How does a small protein get a grip on a surface that is part helix and part strand? A strand edge offers backbone groups that need hydrogen-bond partners, while a helix presents side chains, here a mix of small nonpolar groups and polar ones that are costly to take out of water. That was the problem posed by our target, a cystatin fetuin-A-type domain of mouse alpha-2-HS-glycoprotein.

The target sequence was: KLCPRCPLLTPFNDTNVVHTVNTALAAFNTQNNGTYFKLVEISRAQNVPLPVSTLVEFVIAATDCTAKEVTDPAKCNLLAEKQHGFCKANLMHNLGGEEVSVACKLF

The starting minibinder, 69 residues long, was: QYLSEKERKEALKNFAKIWNIIREKVIKSGKVTIEYGDYEYDFEIMYFEREDGSEIFELRARIFRIEHN

Every structure and outcome here was computed, and none was measured in an experiment.

In the starting model, the binder's first helix lay against a target helix, and its third strand paired with a target strand. Each mutant was built on the best design so far and ranked against it.

Honestly, the R23Y/I45L mutant looked like a large step backward in predicted binding. The binder's helical R23 had hydrogen-bonded to target N33 and the backbone of N32, while I45, on its second strand, only grazed target Q31. The mutant could not be placed reliably. Tyrosine may have been a poor stand-in for arginine's flexible donor group, but neither substitution was tested alone.

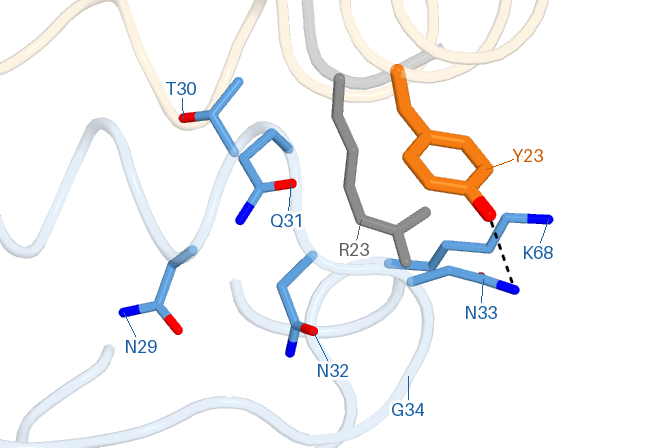
R23Y is shown near target T30, N32, N33 and K68, with the old side chain gray, the new one orange and target residues blue. These views use one predicted model apiece and draw its polar contacts as dashes; the text goes by what most predictions agree on, which may be fewer bonds.

Versus the best design so far, I22Y/L59N was predicted to bind about equally well, and was not kept. On the binder's helix, Y22 gave up isoleucine's contact with target T30. On its third strand, N59 lost leucine's contact with target F28, but kept the backbone pairing with V102 and added a hydrogen bond to Q31. That polar gain may have offset the lost packing.

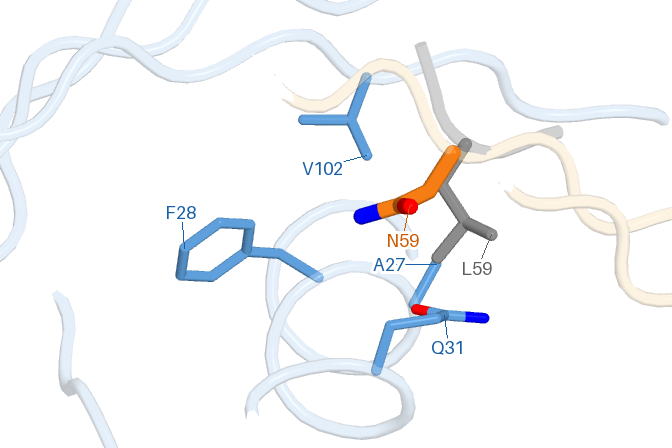
L59N is shown with target A27, F28, Q31 and V102.

Modelling I22Q/R65S suggested much poorer binding. Binder I22 had rested on target T30, and R65, late in the third strand, had paired with target G96 through its backbone. No dependable arrangement emerged for the mutant. Serine could make the same backbone bond, and the previous mutant had tolerated losing the contact at position 22, so the contacts left this drop unexplained.

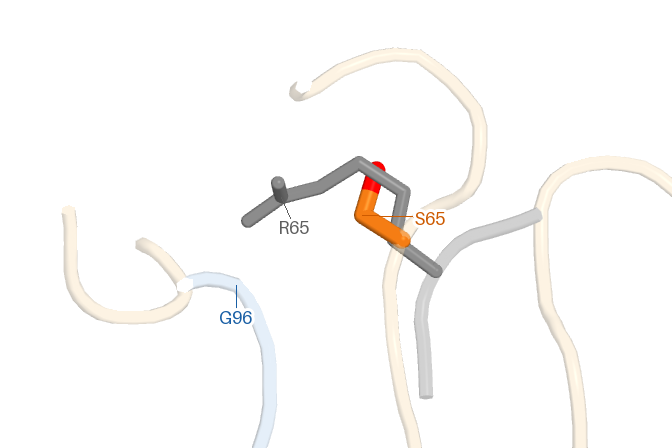
R65S is shown beside target G96.

The L3H/R60K mutant looked like a major predicted setback. L3, in the binder's opening loop, had leaned on target G97 and E98, and R60, on the third strand, had formed a salt bridge with target E99. The new complex was too uncertain to read. Since lysine preserved the charge, the more polar histidine was a plausible culprit, though an unproven one.

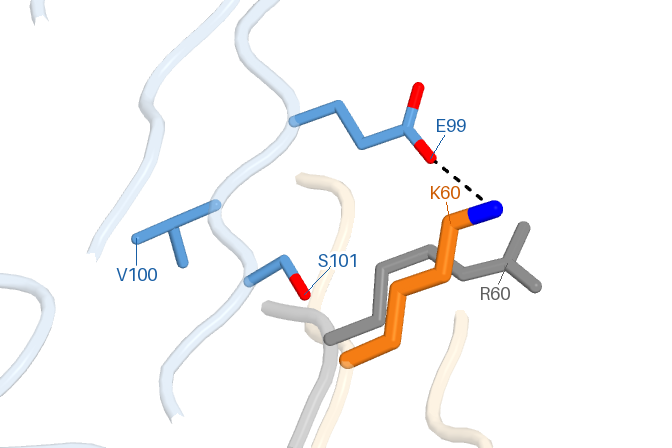
R60K is shown with target E99, V100 and S101.

Against the best design so far, still the start, W19Y/R60L was expected to be an equally good binder, and was set aside. On the binder's helix, W19 had touched target N29, T30, Y36, A67 and V70. Tyrosine lost Y36 and V70, but kept a hydrogen bond to the A67 backbone and added one to that of N29. Binder L60 lay against target E99 and S101 with no salt bridge, suggesting that this charge pair was dispensable.

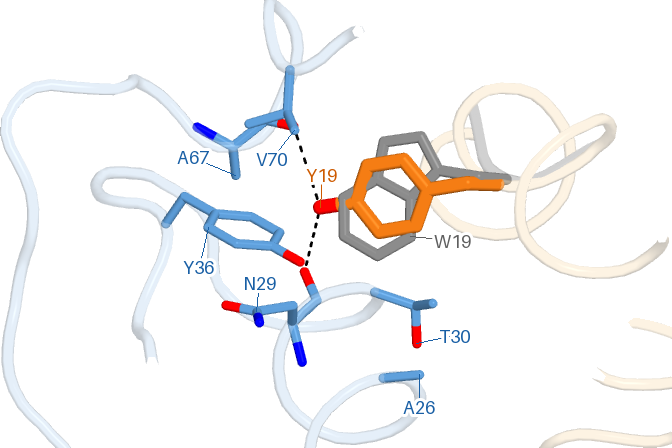
W19Y is shown among target N29, T30, Y36, A67 and V70.

The calculation for W19A/I45A suggested better binding, and both substitutions were carried forward. Binder A19 retained only target T30 from tryptophan's broad footprint, and A45 made no consistent contact. Elsewhere, binder R23 gained a hydrogen bond to the target's T30 backbone, and binder F57 reached target F28. Perhaps shedding bulk let the partners settle together, although the credit could not be divided between the alanines.

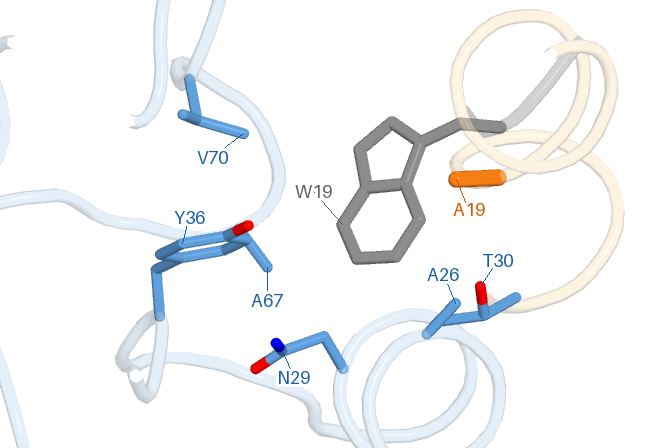
W19A is shown among target N29, T30, Y36, A67 and V70.

Frankly, the R8L/L59G mutant looked far weaker in the prediction. R8, early in the binder's helix, had hydrogen-bonded to target N16 and H93, while binder L59 had nestled among target A27, F28, Q31 and V102. No trustworthy placement remained. Leucine lacks side-chain donors, and glycine removes packing and tends to loosen a strand, so either could have done the damage.

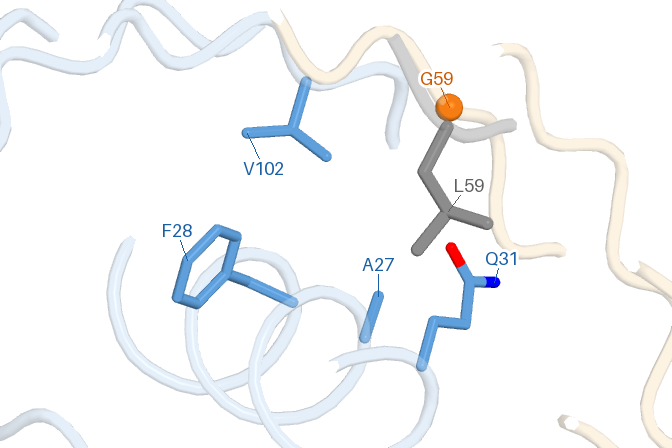
L59G is shown with target A27, F28, Q31 and V102.

Compared with the best design so far, R8L/R23K was predicted to be much the weaker binder. Binder R8 again lost its polar tip, now together with a change to R23, which had bonded to the target backbone at N29, T30 and N32. The new contacts could not be assigned. Lysine cannot spread hydrogen bonds as arginine does, but R8L, common to both of these poor mutants, was just as suspect.

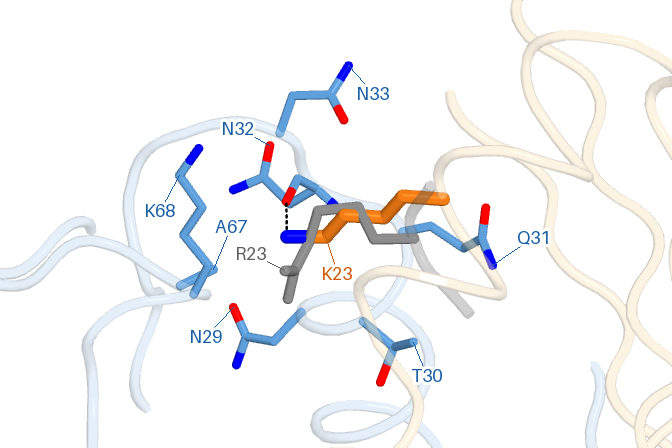
R23K is shown near target N29, T30, N32 and A67.

Modelling L3Y/F64K pointed to poorer binding. Binder L3 and F64, the latter on the third strand, had together covered the target's turn around G96 and G97, and the mutant found no convincing fit. A bulkier ring at one position and a charge at the other may have disturbed that nonpolar cover.

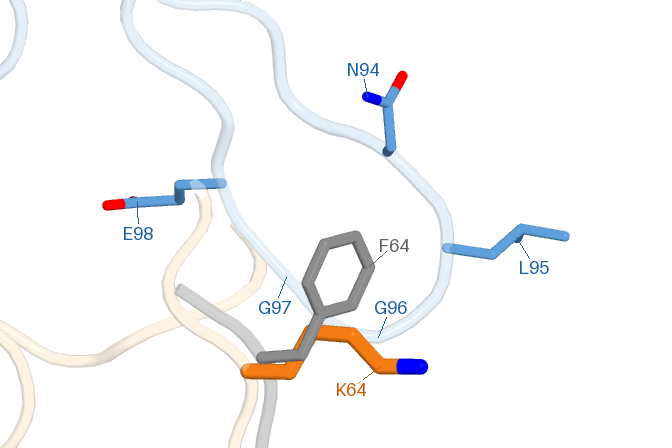
F64K is shown beside target N94, G96 and G97.

Honestly, the A19T/N20R mutant looked like a wash in predicted binding, and it was dropped. On the binder's helix, T19 touched target T30 just as alanine had, while R20 lost asparagine's contact with target K68, perhaps because like charges repel. Gains and losses elsewhere seemed to cancel.

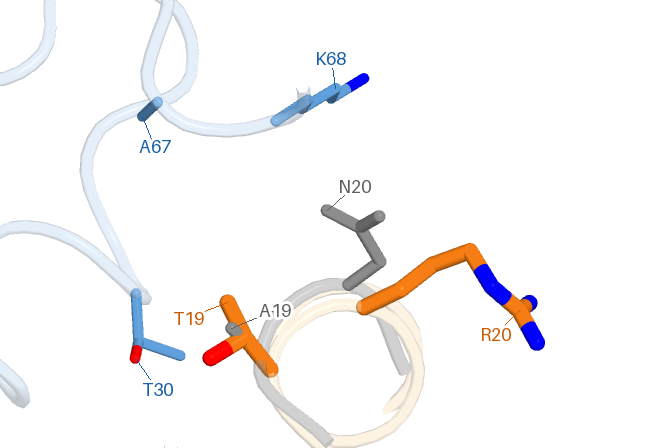
A19T/N20R is shown with target T30, A67 and K68.

Versus the best design so far, I27G was predicted to be a far stronger binder, and it was kept. In the loop after the binder's helix, I27 had pressed on target N33, whereas glycine merely brushed Q31. Binder R23 now reached target N33, though it lost its bond to N32, and the backbone of binder K28 hydrogen-bonded to target Q31. Here a single substitution earned the credit, plausibly because glycine's small size and backbone freedom let its neighbours fit better.

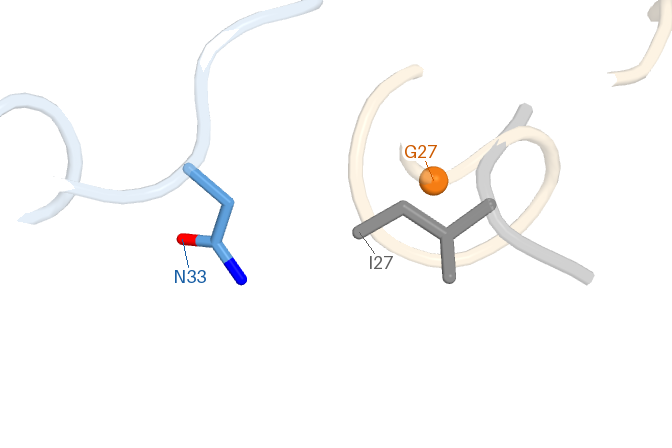
I27G is shown beside target N33.

The calculation for R50E suggested essentially unchanged binding, so the best design so far stood. On the binder's second strand, R50 had sat near the like charge of target K105, and glutamate turned that into a salt bridge. Why no clear reward? Possibly water screened the pair, making both the repulsion and the attraction modest.

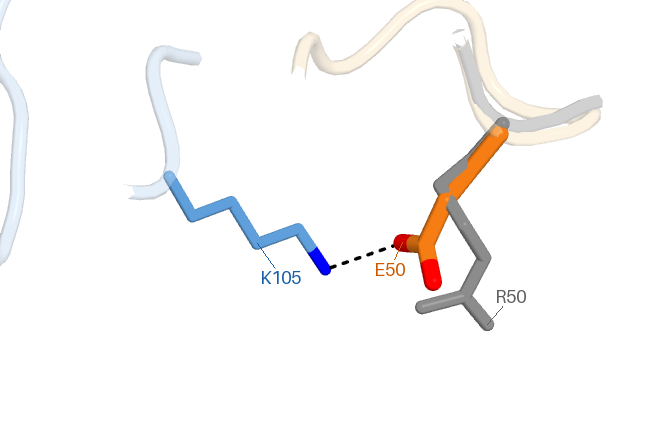
R50E is shown beside target K105.

The G27K/F64R mutant looked like a long step backward in the model. The binder's loop now carried a lysine that skimmed target N33, and R64 scarcely met the target turn where phenylalanine had covered N94, G96 and G97. Binder F15 also lost target A26 and A27. Giving up the helpful glycine seemed a likely cause, although this pair could not establish that.

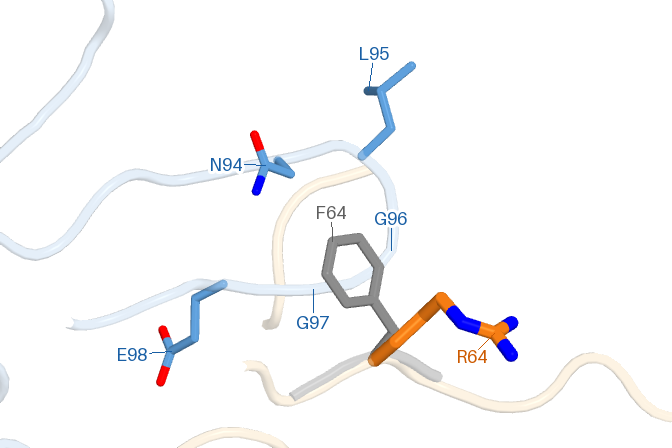
F64R is shown with target N94, G96, G97 and E98.

Against the best design so far, R50E/A61L was expected to bind more strongly, and both substitutions were carried forward. Binder E50 again paired with target K105. On the third strand, L61 kept alanine's backbone bond to target V100 and added side-chain packing against it. Because R50E alone had changed little, the leucine probably supplied the gain by filling nonpolar space, either alone or with help from the salt bridge.

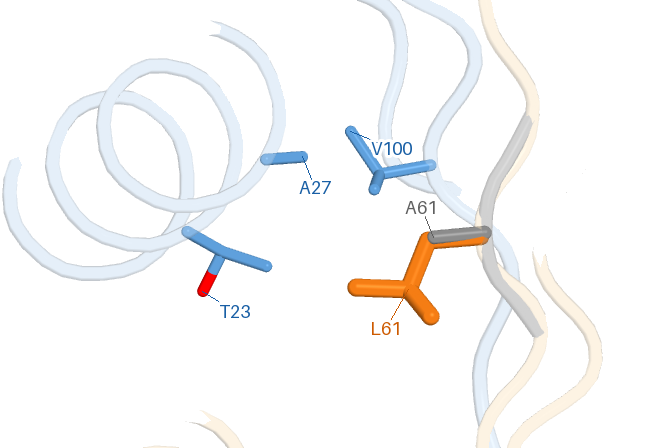
A61L is shown with target T23, A27 and V100.

Modelling E58F suggested no real change in binding, and it was not retained. This third-strand position of the binder kept its backbone hydrogen bond to target Q31, and the new ring lay on target A103. So small a partner may have offered too little surface to matter.

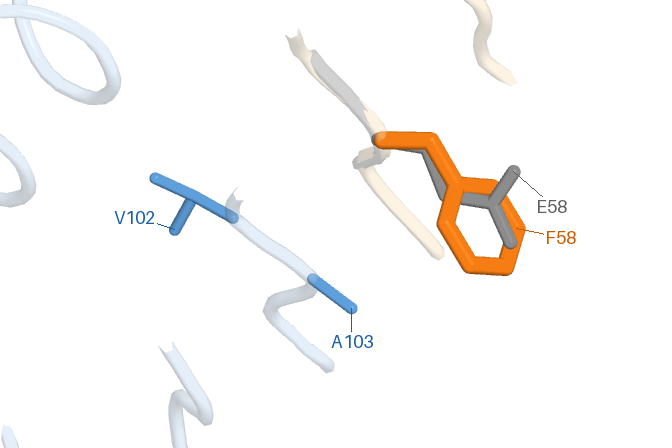
E58F is shown beside target V102 and A103.

The K28H/F57N mutant looked like a step backward in predicted affinity. In the binder's loop, H28 preserved the backbone bond to target Q31. On the third strand, F57 had touched target F28, Q31, N32 and L106; asparagine lost N32 and L106, despite gaining a hydrogen bond to Q31. The backbones of binder M46 and E58 also let go of Q31. Losing the aromatic ring seemed the likelier cause.

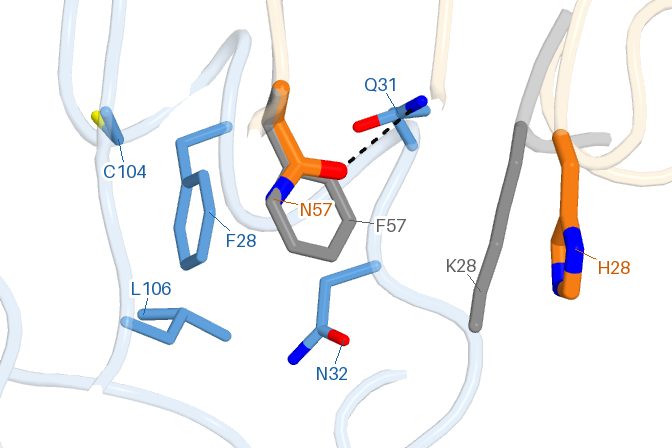
K28H/F57N is shown with target F28, Q31, N32, C104 and L106.

Versus the best design so far, A19S/F64R was predicted to be about as good a binder, and was not adopted. Binder S19 rested on target T30, which alanine had by then only grazed, while R64 loosened phenylalanine's contact with target G97. Arginine was tolerated in this setting, which strengthened the inference that G27K had driven the earlier large loss.

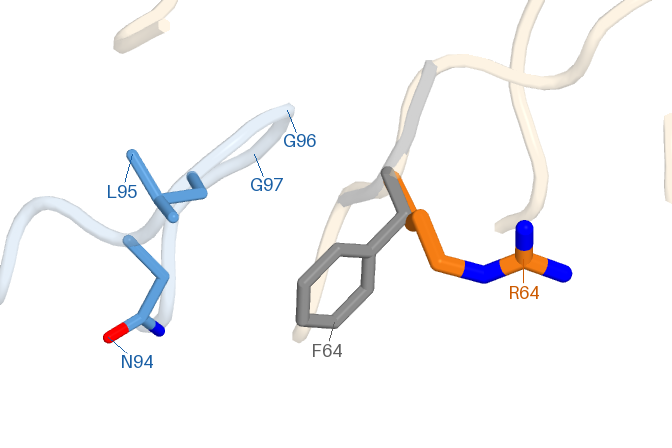
F64R is shown near target N94, L95, G96 and G97.

The best design overall therefore carried W19A/I27G/I45A/R50E/A61L. It ranked far above the start, with a confidently predicted interface.

Its sequence was: QYLSEKERKEALKNFAKIANIIREKVGKSGKVTIEYGDYEYDFEAMYFEEEDGSEIFELRLRIFRIEHN

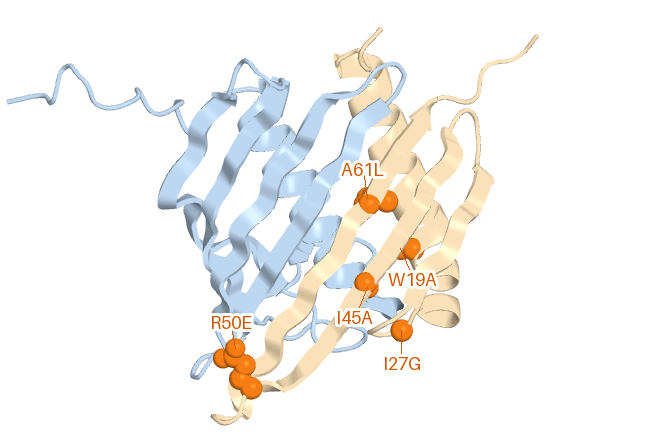
The final complex is shown with the target pale blue, the binder pale orange and the side chains that differ from the start as orange spheres.

So what did this target want from a binder? The predictions favored a long backbone pairing, with alternate binder residues from 55 to 65 bonding to the target from L106 back to G96. Along that strand they favored an aromatic ring at binder position 57 and leucine at 61, while 59 accepted leucine or, in one pairing, asparagine. Glutamate at 50 complemented target K105, but did little alone.

Against the target helix, the predictions favored small side chains at binder positions 19 and 45, taken together, and most clearly glycine at 27, with binder backbone groups engaging target Q31. They also supported keeping the arginines at 8 and 23 and the leucine at 3, although that evidence came only from paired substitutions. The things to avoid appeared to be bulk at 27, glycine at 59 and a small polar residue at 57, along with the assumption that every added contact would improve predicted binding.